Substitutions in a nanobody against a bacterial DUF4286 protein

The target is a bacterial DUF4286 domain-containing protein. The site combines a helical stretch with neighbouring beta strands, and the binder is a 125-residue nanobody (VHH). All structures and outcomes here are computed predictions, with no experimental check behind them.

Target sequence: MILFNTTFNLDTAVEAAWLQWARDVYFTLALDSGYVHKHHLMKLRYEDENNGSTYSLQLFFEKDTHLEKFLVEYEFKAMEELSMRFGANAVYFQTMLDVVI

Starting nanobody: QVQLQESGGGLVQAGGSLRLSCTTSGFSNGIRIGSWFRQAPGEEREFVGAINLGSGSTDYADSVKGRFTISRDNAKNTFYLQMNSLKTEDTAVYYCAAILYISINVRNEKEYAYWGQGTQVTVSS

Predicted starting complex, target first:
Amino acid sequence: MILFNTTFNLDTAVEAAWLQWARDVYFTLALDSGYVHKHHLMKLRYEDENNGSTYSLQLFFEKDTHLEKFLVEYEFKAMEELSMRFGANAVYFQTMLDVVI
Amino acid sequence: QVQLQESGGGLVQAGGSLRLSCTTSGFSNGIRIGSWFRQAPGEEREFVGAINLGSGSTDYADSVKGRFTISRDNAKNTFYLQMNSLKTEDTAVYYCAAILYISINVRNEKEYAYWGQGTQVTVSS
Repeated sequence: MILFNTTFNLDTAVEAAWLQWARDVYFTLALDSGYVHKHHLMKLRYEDENNGSTYSLQLFFEKDTHLEKFLVEYEFKAMEELSMRFGANAVYFQTMLDVVI
Repeated sequence: QVQLQESGGGLVQAGGSLRLSCTTSGFSNGIRIGSWFRQAPGEEREFVGAINLGSGSTDYADSVKGRFTISRDNAKNTFYLQMNSLKTEDTAVYYCAAILYISINVRNEKEYAYWGQGTQVTVSS
């Protein structure tokens, strides 16, 4: 089991629009792909307003091949829309984690 | 499937300059990080530098800072390594590599699923 984690830092002014994008675009594409085992969206509980809002967008994959196909076929489309809509107001980085337990 | 091909390698004298190209195909728009690695005979492969193909932000190994520059031409699905003030210790096979996500660990070759075949750079004294 692999966790593909995207850590977003958002300007607070775009947070509501970003949440709509995450639900309606990103997770919709993820679920429609059939490659994603499960998903979570989590918010950093304690954060100063001047640091924006931080979210962990989590996709779980059973196989490396499912994750690769998702990246090639689906994820690109959602992230292009992200860039066009939010630009520098939604910055992120991504990590791959093995589920140990 | 993502494919990468290096070009522009060759023989150059010390103090000279050379530009390498990495042309991508097969799903070039999905590539987020482009990188250069090099391997001298009998050595482990080492990180040279990386570029975020969206933002243009770069990261360089200390051994090449100030001499090497990475750039991109997204319209041509190509990123470049400009090598100036070349030294004999820069002699190696140079590889381009790619990541389809915004990794925080671009210096680690294990992050890269896609590699070119390599191009030889030889710096003579």

Numbering runs sequentially along each chain, without an antibody scheme. At the start, the nanobody's CDR1 lies against the helical part of the site, while CDR3 reaches both helix and strands. Each round is compared with the parent, meaning the best design so far.

Round 1 puts leucine in place of both Tyr101 and Ile102, and phenylalanine in place of Tyr114, all in CDR3. Tyr101 rests against the target's Phe4, Gln94 and Met96. Ile102 touches target Tyr92 and Phe93 and hydrogen bonds through its backbone to Gln94, while Tyr114 hydrogen bonds to target Glu68. The variant ranks far worse, with no reliable binding pose. It removes an aromatic ring and two hydroxyls, but this round cannot apportion the damage.

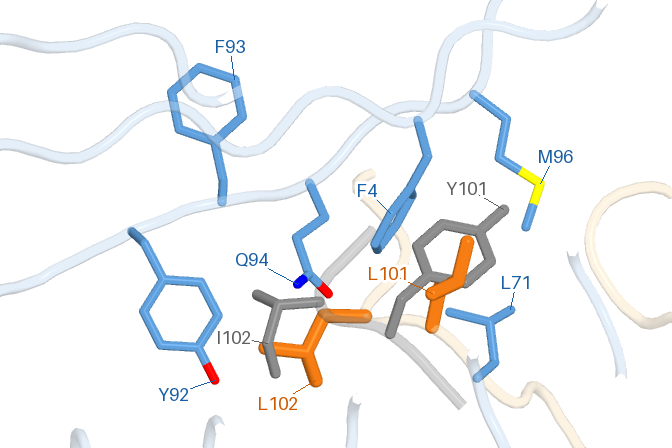
Leucine in place of Tyr101 and Ile102 near target Phe4, Tyr92, Gln94 and Met96, with old side chains gray, new ones orange and target residues blue. These views use one predicted model apiece and draw its polar contacts as dashes; the discussion ignores those that don't recur across predictions.

Round 2 tries proline in place of Ile104, a CDR3 residue lying against target Phe93 and Thr95. This outperforms the start in silico and becomes the parent. Proline keeps both contacts. Elsewhere, binder Arg32 gains a hydrogen bond to target Tyr92, while binder Phe27 and Ile102 lose their packing against target Phe76 and Phe93, respectively. Proline's ring may steady the loop in a suitable shape while still offering a nonpolar surface.

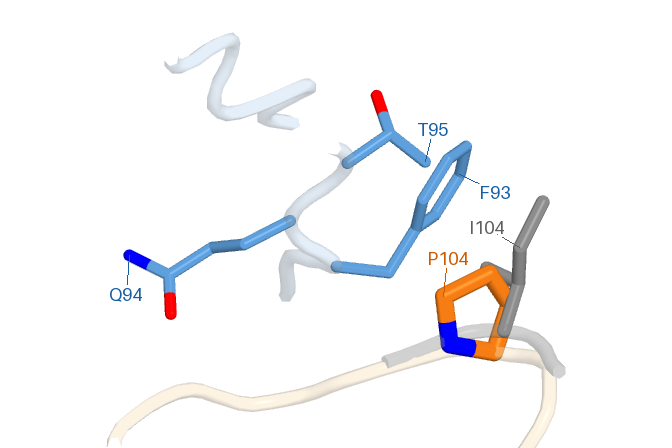
Proline in place of Ile104, beside target Phe93, Gln94 and Thr95.

Round 3 puts aspartate in place of Asn29 in CDR1, which in this parent leans on target Phe76. The substitution is expected to hurt badly, and the nanobody can no longer be placed with confidence. The two side chains are similar in size, so charge is the likely problem: a carboxylate would be poorly accommodated against a phenyl ring on a helix rich in glutamates.

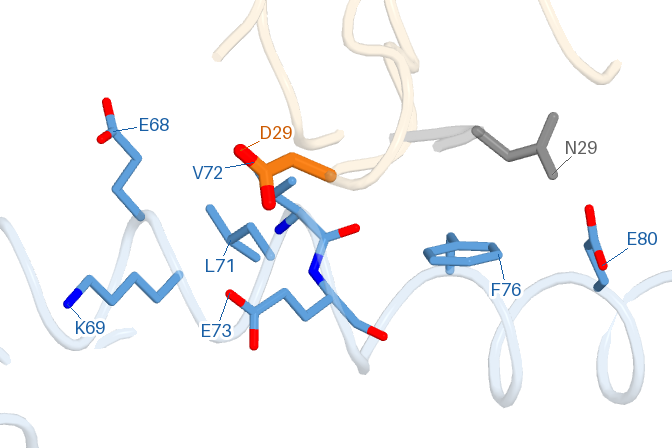
Aspartate in place of Asn29, laid onto the parent's pose near target Val72, Glu73 and Phe76.

In round 4, histidine goes in place of Ile102, which touches target Tyr92 and makes backbone hydrogen bonds to Gln94. The variant ranks worse. Histidine keeps those interactions, adds a hydrogen bond to the backbone of target Tyr92 and packs against Gln94. Meanwhile, binder Arg32 trades its bond to target Tyr92 for contact with Phe76. That trade, or the loss of isoleucine's preference for an extended backbone, may outweigh the added contacts.

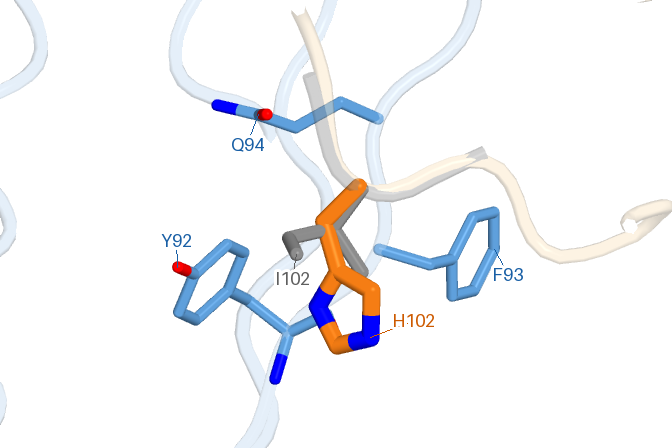
Histidine in place of Ile102, with target Tyr92, Phe93 and Gln94.

Round 5 puts threonine in place of Val106, a CDR3 residue with no consistent target contact. The ranking is essentially unchanged, and the parent stays. Threonine does not engage the target either, which probably explains why a similarly shaped but more polar side chain is tolerated.

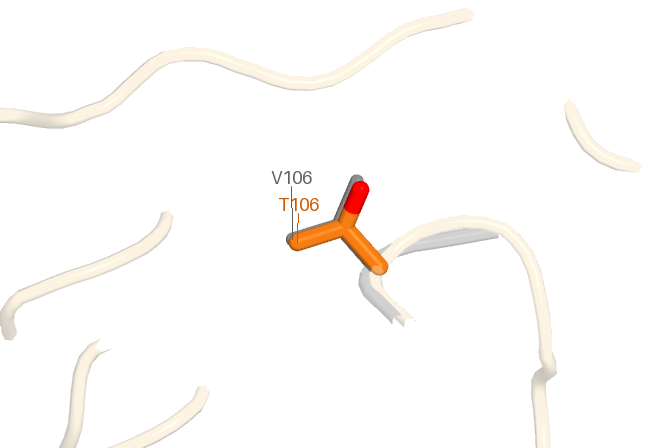
Threonine in place of Val106, with no target residue near enough to draw.

Round 6 tries serine in place of Tyr101, whose ring meets target Phe4, Gln94 and Met96. It underperforms severely in silico, and no dependable pose emerges. Serine retains a hydroxyl but is presumably much too small to cover this largely nonpolar patch.

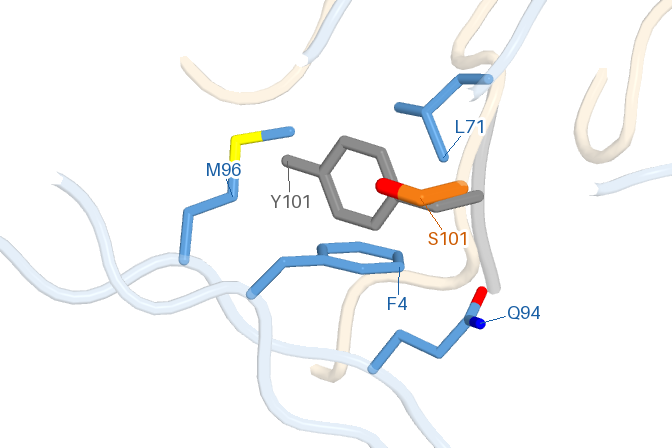
Serine in place of Tyr101, laid onto the parent's pose near target Phe4, Gln94 and Met96.

Round 7 combines lysine in place of Asn29, aspartate in place of Asn105 and proline in place of Glu109. Asn29 touches target Phe76, whereas the two CDR3 residues have no lasting contact. The combination ranks far worse and leaves the binding pose uncertain. Lysine is a natural suspect because it alters a contacting position, but it is not tested alone.

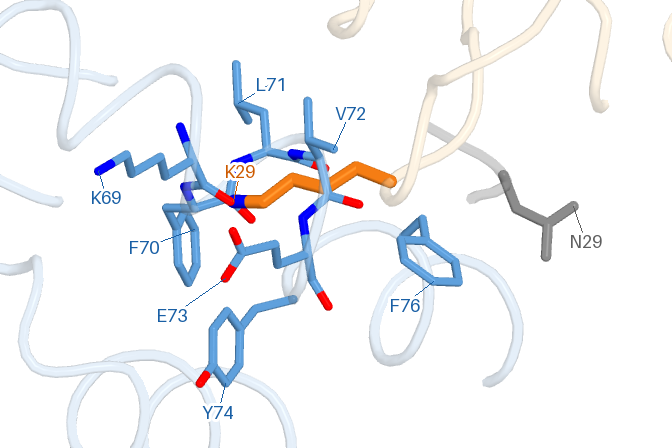
Lysine in place of Asn29, laid onto the parent's pose near target Val72, Glu73 and Phe76.

Round 8 puts lysine in place of Gly30, phenylalanine in place of Tyr101 and arginine in place of Ser103. Gly30 in CDR1 grazes target Leu71 and Phe76, Tyr101 covers the patch around target Phe4, and Ser103 in CDR3 brushes target Gln94. Together they are expected to hurt greatly, and the complex has no trustworthy arrangement. Two long, charged side chains may crowd places where small ones sat, though the missing tyrosine hydroxyl could also matter.

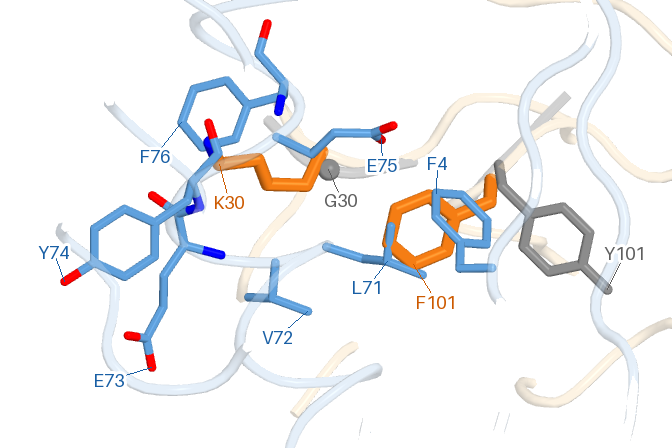
Phenylalanine in place of Tyr101 and lysine in place of Gly30, laid onto the parent's pose near target Phe4, Leu71 and Phe76.

Round 9 tests only proline in place of Glu109, which has no regular partner on the target. It ranks about level with the parent and is not carried forward. The proline makes no steady contact either. This suggests that the drop in round 7 involves the binder's Lys29, Asp105 or both.

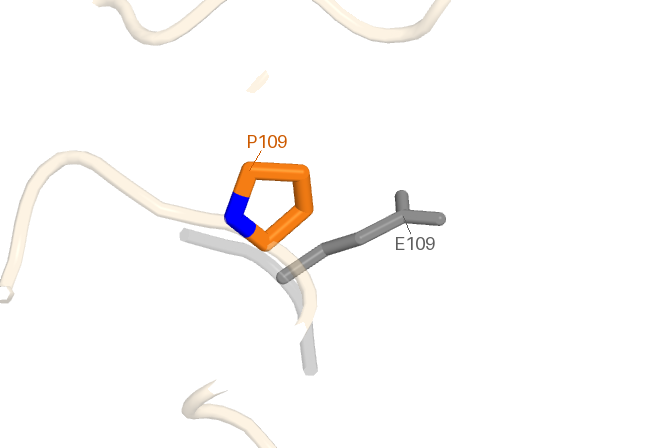
Proline in place of Glu109, with no target residue near enough to draw.

Round 10 brings threonine in place of Ser28 and alanine in place of Gly30 in CDR1, plus asparagine in place of Ser57 in CDR2. Neither serine contacts the target consistently, and Gly30 only skims target Leu71 and Phe76. The variant ranks better, so all three substitutions pass into the new parent. Ala30 now packs against target Val72, while Thr28 and Asn57 remain unengaged. A methyl group meeting a nonpolar helix residue is a plausible source of the gain, but no variant separates it from the other two changes.

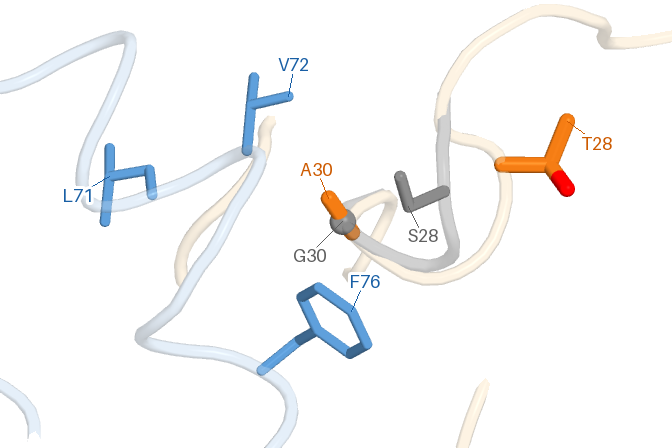
Alanine in place of Gly30 and threonine in place of Ser28, with target Leu71, Val72 and Phe76.

Round 11 puts proline in place of Ile102, which sits against target Tyr92 and pairs its backbone with that of Gln94. This underperforms by a wide margin in silico, with no convincing pose. Proline lacks a backbone NH and restricts the chain's geometry, so it probably disrupts the pairing with the target strand.

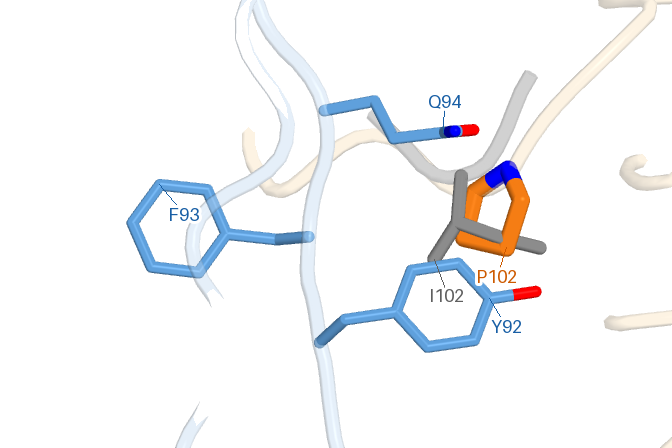
Proline in place of Ile102, laid onto the parent's pose beside target Tyr92, Phe93 and Gln94.

Round 12 has leucine in place of Phe27, isoleucine in place of Leu100 and phenylalanine in place of Tyr101. On the target, Phe27 touches Val72, Leu100 touches Leu71, and Tyr101 meets Phe4, Gln94 and Met96. The result ranks far worse and cannot be positioned reliably. Each change is chemically conservative, so exact shape or the tyrosine hydroxyl may matter. Phe101 also appears in round 8, but never alone, so its own effect is unresolved.

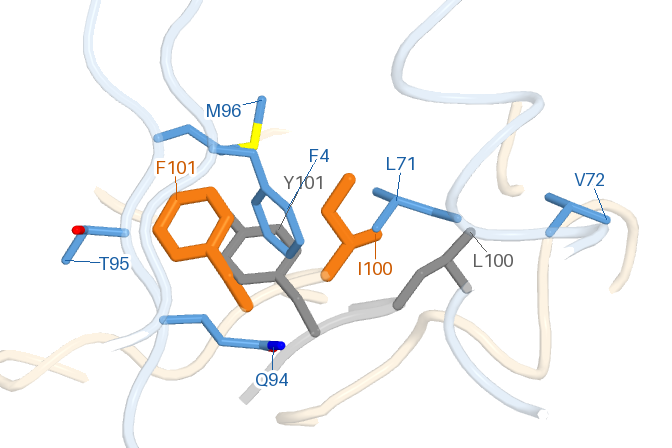
Phenylalanine in place of Tyr101 and isoleucine in place of Leu100, near target Phe4, Leu71, Gln94 and Met96.

Round 13 puts lysine in place of Arg32, proline in place of Ile102 and leucine in place of Pro104. In this parent, Arg32 of CDR1 forms a salt bridge with target Glu75 and a hydrogen bond to Tyr92. Ile102 pairs with target Gln94, and Pro104 rests on target Phe93 and Thr95. The set is expected to hurt severely, and its pose is unresolved. Pro102 alone already causes a large drop, so little can be learned about the other two substitutions.

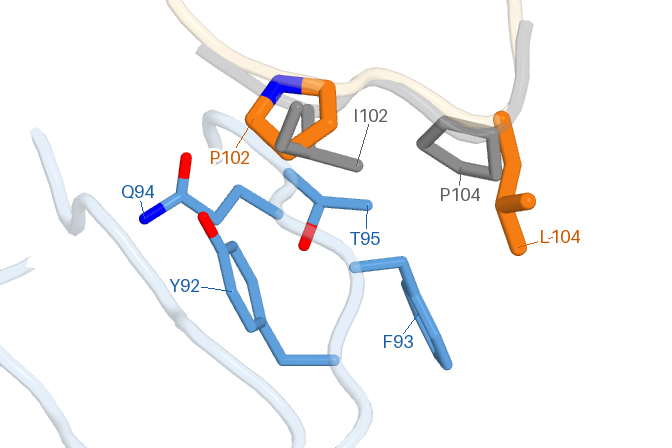
Proline in place of Ile102 and leucine in place of Pro104, along target Tyr92 to Thr95.

Round 14 tries serine in place of Ile102, the residue touching target Tyr92 and bonding to Gln94. It ranks worse than the parent. Serine preserves both the contact and the backbone hydrogen bonds, so the contacts do not explain the drop. As with histidine, the loss of a branched, nonpolar side chain that favors strand geometry may be responsible.

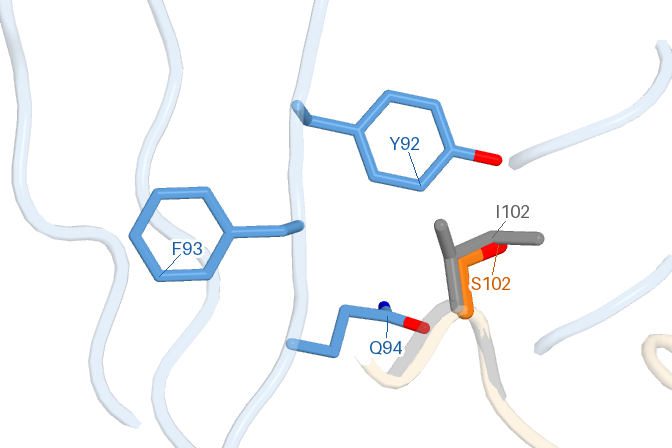
Serine in place of Ile102, with target Tyr92, Phe93 and Gln94.

In round 15, lysine goes in place of Pro104, which lies against target Phe93 and Thr95. In silico the variant underperforms heavily, without a credible pose. Both isoleucine and proline are accommodated here, so this surface seems to suit a compact nonpolar group better than a flexible, charged one.

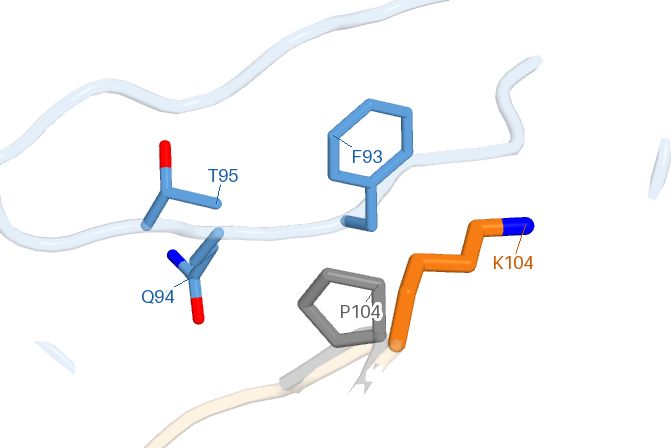
Lysine in place of Pro104, laid onto the parent's pose beside target Phe93, Gln94 and Thr95.

Round 16 puts leucine in place of Ser103, which has only glancing contact with target Gln94. The ranking is far worse. Leucine merely brushes target Phe93 and Gln94, which does not account for so large a fall. Its bulk may disturb the loop between binder Ile102 and Pro104 without adding useful packing.

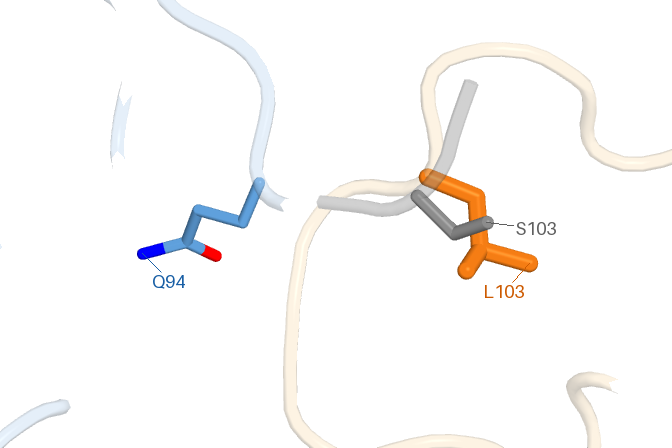
Leucine in place of Ser103, beside target Gln94.

Round 17 isolates leucine in place of Tyr101, the ring against target Phe4, Gln94 and Met96. This is expected to hurt a great deal, and no pose is well supported. The substitution could by itself account for round 1. Taken with the serine variant, it suggests that neither a small polar group nor an aliphatic one can replace tyrosine's broad, flat side chain.

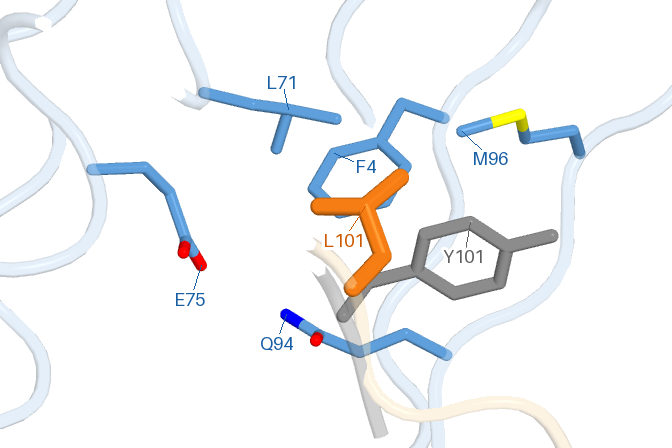
Leucine in place of Tyr101, laid onto the parent's pose near target Phe4, Gln94 and Met96.

The best design overall is the parent from round 10, carrying Thr28, Ala30, Asn57 and Pro104. It ranks far better than the start, although its predicted interface is only moderately confident.

Final nanobody: QVQLQESGGGLVQAGGSLRLSCTTSGFTNAIRIGSWFRQAPGEEREFVGAINLGSGNTDYADSVKGRFTISRDNAKNTFYLQMNSLKTEDTAVYYCAAILYISPNVRNEKEYAYWGQGTQVTVSS

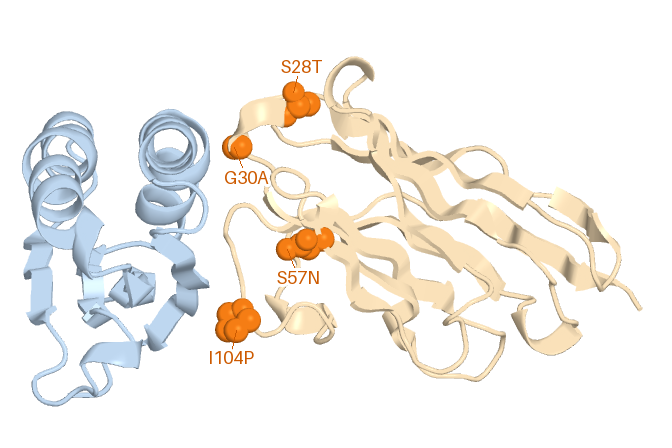
The whole final complex, with the target pale blue, the binder pale orange and side chains that differ from the start as orange spheres.

On the target's strands, the predictions favor a CDR3 with tyrosine at 101 over target Phe4, Gln94 and Met96, isoleucine at 102 with its backbone paired to target Gln94, and proline at 104 against target Phe93 and Thr95. Between them, binder position 103 does much better as a small serine than as leucine.

Along the helix, the favored design sets Phe27 and Ala30 against target Val72, Leu100 against target Leu71 and a neutral Asn29 against target Phe76. Binder Arg32 links target Glu75 and Tyr92, and binder Tyr114 bonds to target Glu68. Of these binder positions only 29 is varied alone, so the evidence for the others is weaker.

The predictions argue against giving the binder aspartate at 29, serine or leucine at 101, proline at 102, leucine at 103 or lysine at 104, and less strongly against histidine or serine at 102. Positions 106 and 109 make no steady contact and tolerate the substitutions tried, with no expected gain.